Tuning a minibinder against a SleB domain-containing cell wall hydrolase

The binder covers a mostly helical surface of a cell wall hydrolase SleB domain-containing protein from a marine sediment metagenome. The patch is a strip of hydrophobic side chains with charged residues along its edges. Nothing here is measured in a lab: the structures are modelled, and every effect is judged from those predictions.

Target sequence: MKNMMRLSDLDIAACTVVGEAAAEPWEGKLGVAYVLINRWRTTSGQFARDDTLATACLRHLQFSVWTAKDPGFSRLYEYGPKGKIYRESMRAVLVAIDGIEPDPTNGALHYHTVASPEWAKSWPPSWASGHEPSATIARHVFYNDVA

Starting binder, 63 residues: MLTKEQRIDLLLDFIEYVNNPPPDSDSEEYRKKIAEIRREVDEAPSDDSKLKKLAKRLFGKDL

Folding the sequences together gives this model.
């Protein structure tokens, strides 16, 4: 464990899983949660250890959902008044932290959607070229050999 | 004493309690309970004794 885990770190990680995998089944949410934890725990490359879990999540999302005026709380409220999707996403984060279920991505630091987004001229993205997925889970393709 | 799964379930219940305030959530008593939950989660997530006491007080669970 790199640094102490705070409730705020857990909340930010869970919101990240909500934003990335709200419609995904359990294994898909767990896969995304493991990517966050893997990035936080890696000791080399662009995701090096000095970041907290919250910082790792916010860096990952700097170009998308976290730029909205009310990203975390609005998204949680939109997906369910009782926080069902948030609760499942938080469970995935907690399971990944403690390693209770095996990492279904086998140590992935990167993923992309199976389906090409409408804005993309080619798919998979160029960073995936020459690599074999470590897992494909529902709508996501994970890679554990991309730095 | 707590298994990893029991601890996760308790943390989820605490987080849900914090995130879904009861209708009279402005009371000083409620605010003190929330502060206690945040402290226990932040300071000692592996401290089963404090988690068990808090679970009993908030949810009536004997663990």
């Amino acid at each position: 464990m790199k640094n102490m885990m705070r409730l705020s770190d857990l909340d930010i990680a869970a919101c990240t899983v909500v934003g990335e995998a709200a419609a995904e089944p359990w294994e898909g949410k767990l896969g995304v949660a493991y990517v966050l934890i893997n990035r936080w725990r890696t000791t080399s490359g662009q995701f090096a250890r000095d970041d907290t879990l919250a910082t790792a999540c916010l860096r990952h999302l700097q170009f998308s959902v976290w730029t909205a005026k009310d990203p975390g709380f609005s998204r949680l409220y939109e997906y369910g008044p009782k926080g069902k999707i948030y609760r499942e996403s938080m469970r995935a984060v907690l399971v990944a932290i403690d390693g209770i279920e095996p990492d279904p991505t086998n140590g992935a630091l990167h993923y992309h959607t199976v389906a090409s987004p409408e804005w993309a001229k080619s798919w998979p993205p160029s960073w995936a070229s020459g690599h074999e997925p470590s897992a494909t889970i529902a709508r996501h393709v994970f890679y554990n050999d991309v730095a | 004493m707590l298994t990893k799964e029991q601890r996760i379930d308790l943390l989820l219940d605490f987080i849900e309690y914090v995130n879904n305030p009861p209708p009279d959530s402005d009371s000083e008593e409620y605010r003190k309970k929330i502060a206690e939950i945040r402290r226990e989660v932040d300071e000692a997530p592996s401290d089963d004794s404090k988690l068990k006491k808090l679970a009993k007080r908030l949810f009536g669970k004997d663990l």

The binder's first helix lies along target Arg87, Met90, Arg91, Leu94, Asp98 and Ile100, while its second helix meets target Arg6 and Leu7. All mutations are in the binder. Each mutant is made from, and compared with, the best design so far, which I call the parent sequence.

Mutant 1. Of the two, the parent sequence and the Asp42Asn mutant, neither is predicted to be the better binder. Both side chains, on the second helix, rest against target Arg6 and hydrogen bond to the backbone of target Leu7, so the negative charge seems dispensable. Binder Leu11 loses touch with target Leu94 at no evident cost. The parent stays.

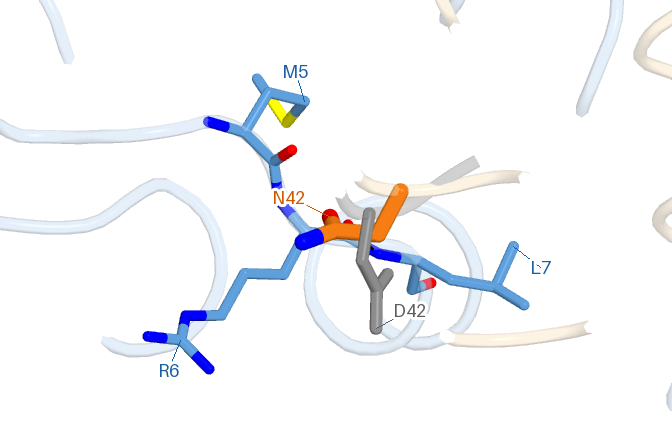
Asp42Asn beside target Met5, Arg6 and Leu7, with the old side chain gray, the new one orange and target residues blue. Throughout, dashed lines are the polar contacts of just the one model drawn; the text goes by what most predictions agree on, which may be fewer bonds.

Mutant 2. The Lys4Pro, Arg38Phe form is predicted to perform worse against the target than the parent sequence. In the parent, Lys4 hydrogen bonds to the backbone of target Asp98 and touches Ile100, while Arg38 leans on target Leu7. The mutant has no reliable docked position. Proline cannot supply that hydrogen bond, but either mutation could be responsible, and both are dropped.

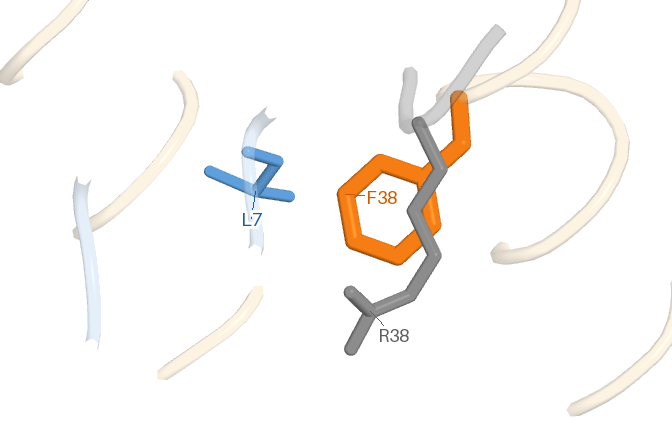
Arg38Phe near target Leu7, with the mutant laid onto the parent's pose.

Mutant 3. For Asp13Ala with Val41Tyr, the computed call is worse. Alanine gives up the first helix's salt bridge from Asp13 to target Arg87, and tyrosine puts a large ring where the second helix's Val41 sits against target Leu7. Lost charge pairing and crowding are both plausible, but the complex is too uncertain to tell them apart. Neither mutation is kept.

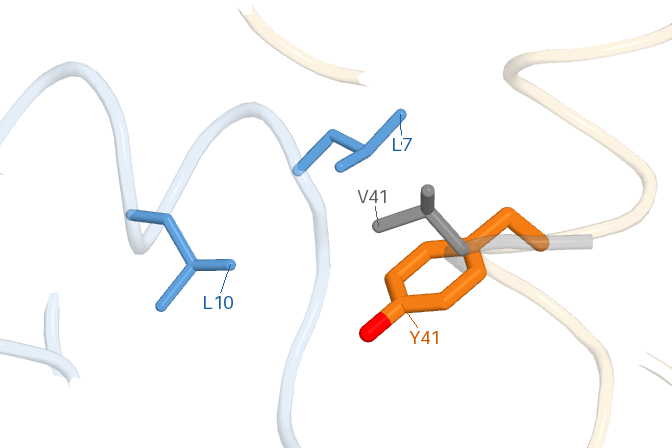
Val41Tyr with target Leu7 and Leu10.

Mutant 4. Where Leu12Lys is made, the binder's predicted affinity slips. Leu12 sits mid-interface on the first helix, nestled among target Arg87, Met90, Arg91 and Leu94. With lysine, the model cannot place the binder with confidence. A positive charge is probably unwelcome in a greasy site flanked by two arginines, so leucine stays.

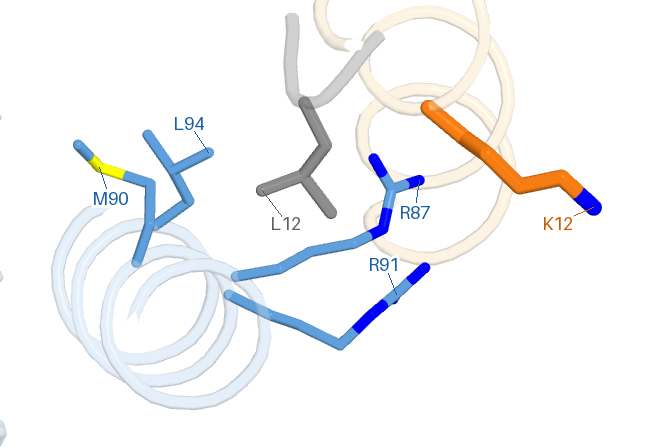
Leu12Lys among target Arg87, Met90, Arg91 and Leu94, with the mutant laid onto the parent's pose.

Mutant 5. I flag Leu12Trp with Asn20Ile as probably looser than the parent sequence in the prediction. No dependable binding mode emerges. Asn20, in a loop, only grazes target Pro81 and Lys82, so I suspect tryptophan is too bulky for the central Leu12 site, though the pairing leaves that unproven. Both are discarded.

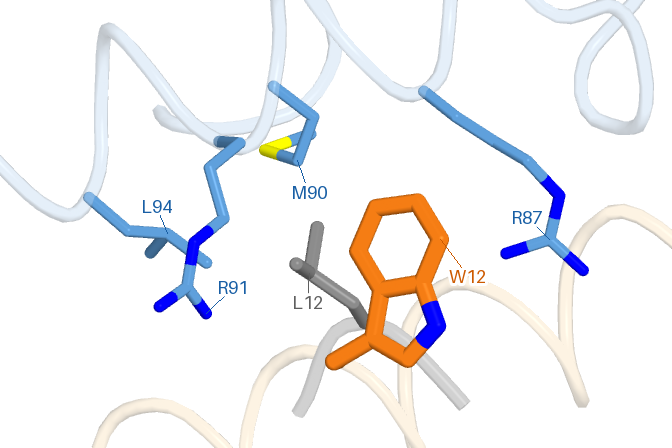
Leu12Trp among target Arg87, Met90, Arg91 and Leu94.

Mutant 6. The Lys4Arg, Asp9Pro mutant's predicted affinity decreases, and its placement becomes uncertain. Arginine could in principle mimic the hydrogen bond from Lys4 to target Asp98. Proline, however, removes the salt bridge from Asp9 to target Arg91 and tends to kink a helix. That makes it the likelier culprit, although it is not tested alone. The parent stands.

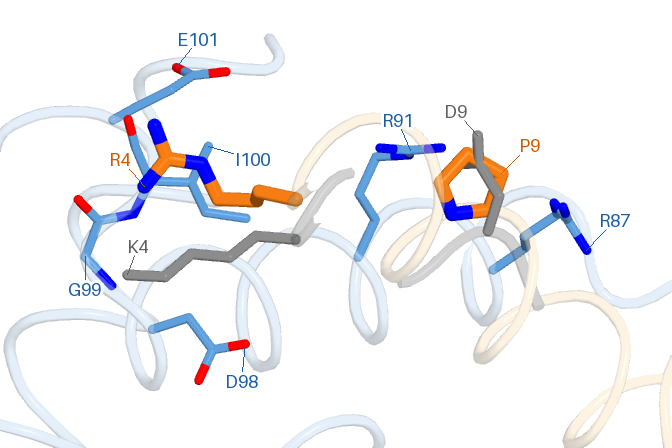
Lys4Arg and Asp9Pro near target Arg87, Arg91, Asp98 and Ile100, with the mutant laid onto the parent's pose.

Mutant 7. Between the parent sequence and Leu11Phe, the better predicted binder is the parent. Binder Leu11, on the first helix, touches only target Leu94, yet phenylalanine here leaves no convincing complex. The rigid ring may fit poorly against the target or within the binder itself. Leucine is retained.

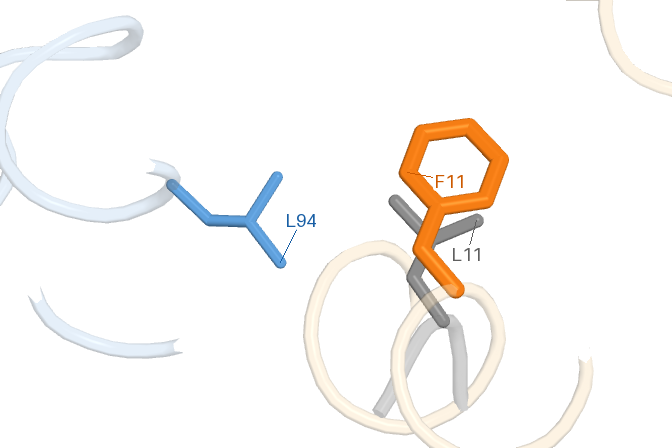
Leu11Phe next to target Leu94.

Mutant 8. The Ile15Met form is expected to perform on a par with the parent sequence. From the first helix, Ile15 contacts target Leu7, Tyr86 and Met90. Methionine keeps Leu7 and Met90 and trades Tyr86 for target Asp11. A flexible hydrophobic chain of similar volume apparently does the same job, and the parent is unchanged.

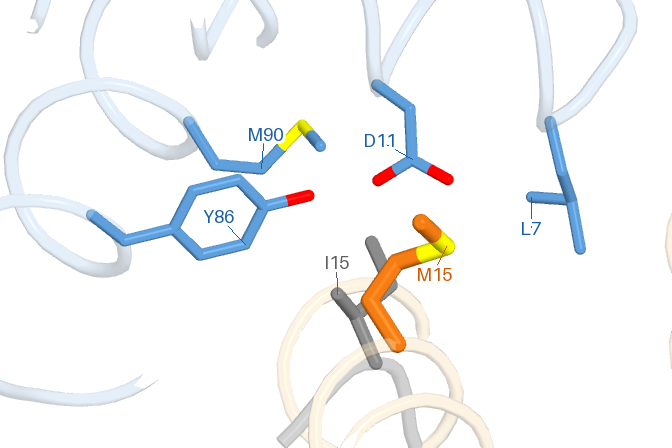
Ile15Met with target Leu7, Asp11, Tyr86 and Met90.

Mutant 9. For Ile15Gly, the modelled verdict is worse. Glycine has no side chain to offer target Leu7, Tyr86 and Met90, and the binder no longer finds a clear seat. The likely causes are an empty hydrophobic site and glycine's tendency to loosen helices. Isoleucine stays.

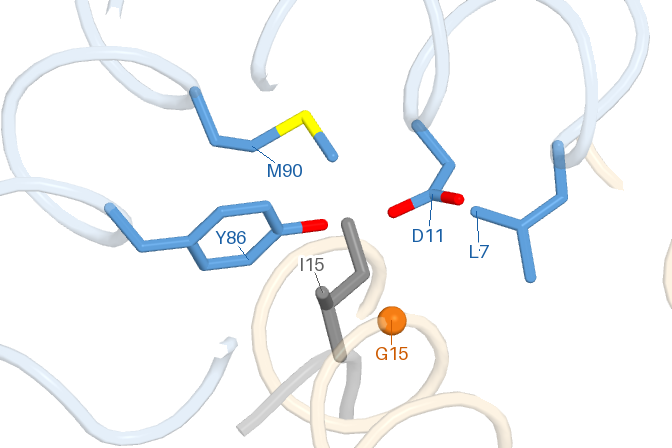
Ile15Gly with target Leu7, Asp11, Tyr86 and Met90.

Mutant 10. With Leu11Ile, predicted affinity is preserved. Isoleucine meets target Leu94 just as leucine does. Taken with the phenylalanine result, this suggests that the position cares more about size than about exact branching. With no gain, the mutation is not carried forward.

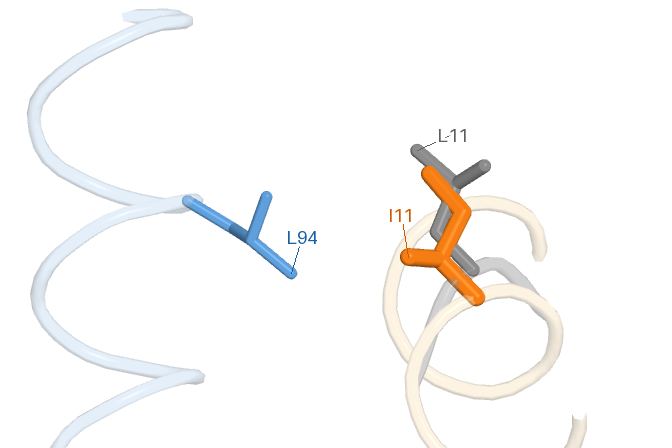
Leu11Ile next to target Leu94.

Mutant 11. Glu16Phe gets flagged as probably a looser binder than the parent sequence, going by the model. Glu16, late in the first helix, forms a salt bridge with target Arg87. Phenylalanine cannot, and the docking becomes unreliable. This edge of the site seems to favor an acid over a hydrophobic ring, so the mutation is dropped.

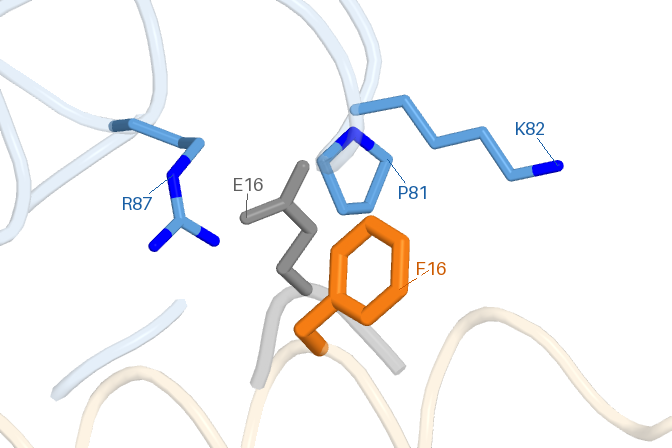
Glu16Phe near target Pro81, Lys82 and Arg87.

Mutant 12. The Ile8Val, Asp9Glu mutant's computed affinity increases. On the first helix, Val8 keeps isoleucine's contacts with target Leu94 and Ile100 but loses Val95. Glu9, one carbon longer than aspartate, forms salt bridges with both target Arg87 and Arg91, where Asp9 reaches only Arg91. The extra reach may help, but neither mutation is tested alone, and later models keep only the Arg91 bridge. This becomes the parent sequence.

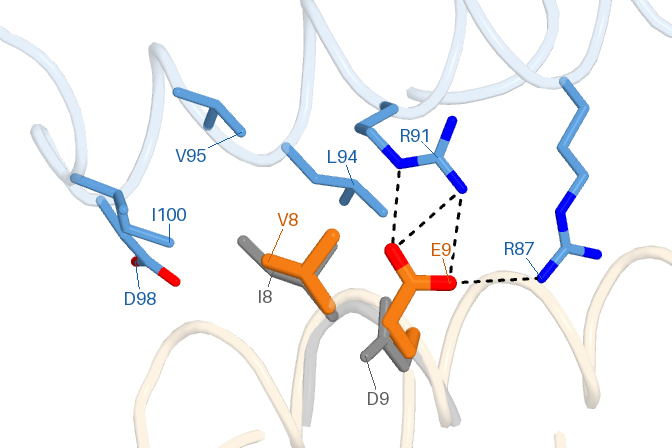
Ile8Val and Asp9Glu with target Arg87, Arg91, Leu94, Val95, Asp98 and Ile100.

Mutant 13. Of the new parent sequence and its Pro45Met mutant, the better predicted binder is the mutant. Pro45, on the second helix, makes no consistent contact with the target, whereas methionine lies across target Met5, Arg6, Leu7 and Leu10. Binder Lys4 also settles against target Asp98, and Arg38 gains a salt bridge with target Asp11. Covering more hydrophobic surface probably explains the gain. Met45 is carried forward.

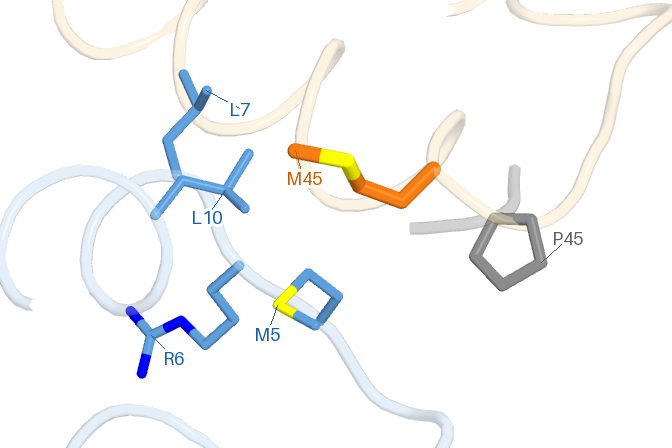
Pro45Met with target Met5, Arg6, Leu7 and Leu10, with the old binder laid onto the new pose.

Mutant 14. The Arg7Glu, Glu9Met form is predicted to perform far worse than the parent sequence. Binder Arg7 forms a salt bridge with target Asp98, and glutamate instead puts a like charge beside it. Met9 gives up the bridge to target Arg91 and merely brushes Arg87. Losing two ion pairs while adding repulsion could well explain so large a drop, though the blame cannot be divided. Neither is kept.

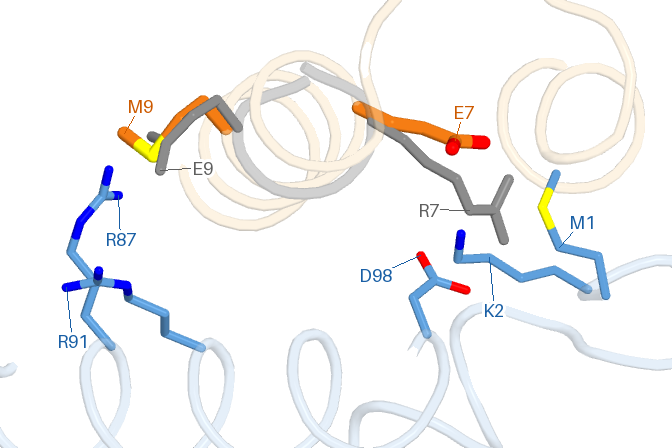
Arg7Glu and Glu9Met with target Met1, Lys2, Arg87, Arg91 and Asp98.

Mutant 15. For Ile15Phe, the predicted call is worse. In the current parent, Ile15 touches target Leu7 and Met90, and phenylalanine adds target Leu10 and Asp11. Elsewhere, binder Asp42 gains contact with target Leu7, while Lys4 stops resting on target Asp98. More neighbors need not mean a better fit: since methionine is tolerated here, the ring may be too bulky or stiff. Isoleucine remains.

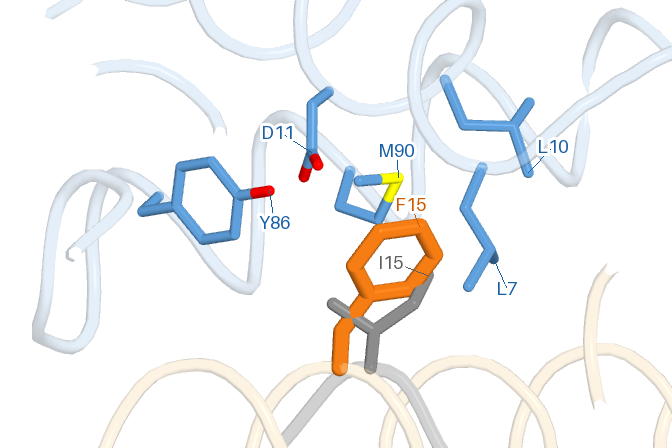
Ile15Phe with target Leu7, Leu10, Asp11, Tyr86 and Met90.

Mutant 16. Where Glu16Asp and Ser25Ala are made together, predicted affinity climbs. Asp16 keeps the salt bridge to target Arg87, and loop position 25 has no lasting target contact before or after. Binder Asn19, Asn20 and Arg38 actually lose contacts with target Pro81, Lys82 and Asp11, respectively. The contacts don't explain the gain, and neither mutation can be credited alone. Both are kept.

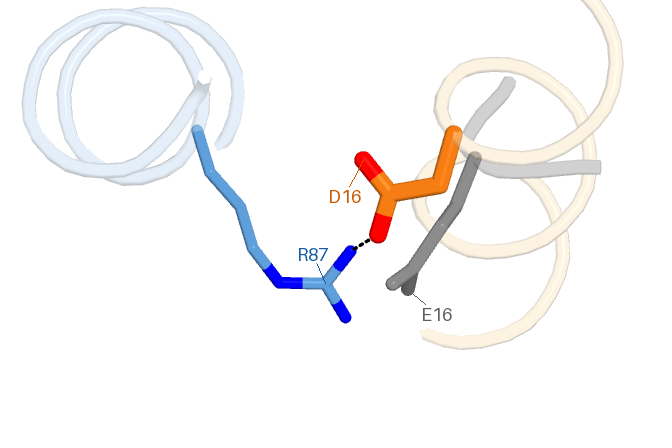
Glu16Asp beside target Arg87.

That mutant is the best design overall, carrying Ile8Val, Asp9Glu, Glu16Asp, Ser25Ala and Pro45Met. Its interface is confidently modelled, and it is predicted to bind far better than the starting design.

Final binder: MLTKEQRVELLLDFIDYVNNPPPDADSEEYRKKIAEIRREVDEAMSDDSKLKKLAKRLFGKDL

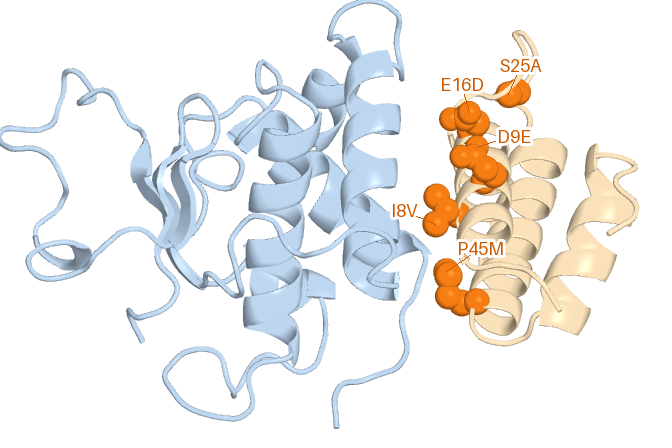
The whole final complex, with the target pale blue, the binder pale orange and side chains that differ from the start as orange spheres.

So what does this target want? The predictions favor medium-sized, non-aromatic hydrophobic side chains along its greasy strip. On the binder, that means Val8 against target Leu94 and Ile100, leucine or isoleucine at 11, Leu12 in the center, and isoleucine or methionine at 15. On the second helix, Val41 and Met45 cover target Leu7 and its surroundings, and Met45 is the only improvement traced to a single mutation.

At the edges, the predictions favor complementary charge: acids at binder positions 9, 13 and 16 for target Arg87 and Arg91, and Lys4 and Arg7 near target Asp98. Binder position 42 takes aspartate or asparagine, both of which hydrogen bond to the backbone of target Leu7.

The predictions argue against lysine at binder position 12, glycine at 15, and phenylalanine at 11, 15 or 16. Proline in the first helix, large rings at 12, 38 or 41, and an acid facing target Asp98 also look risky, though that evidence comes only from double mutants.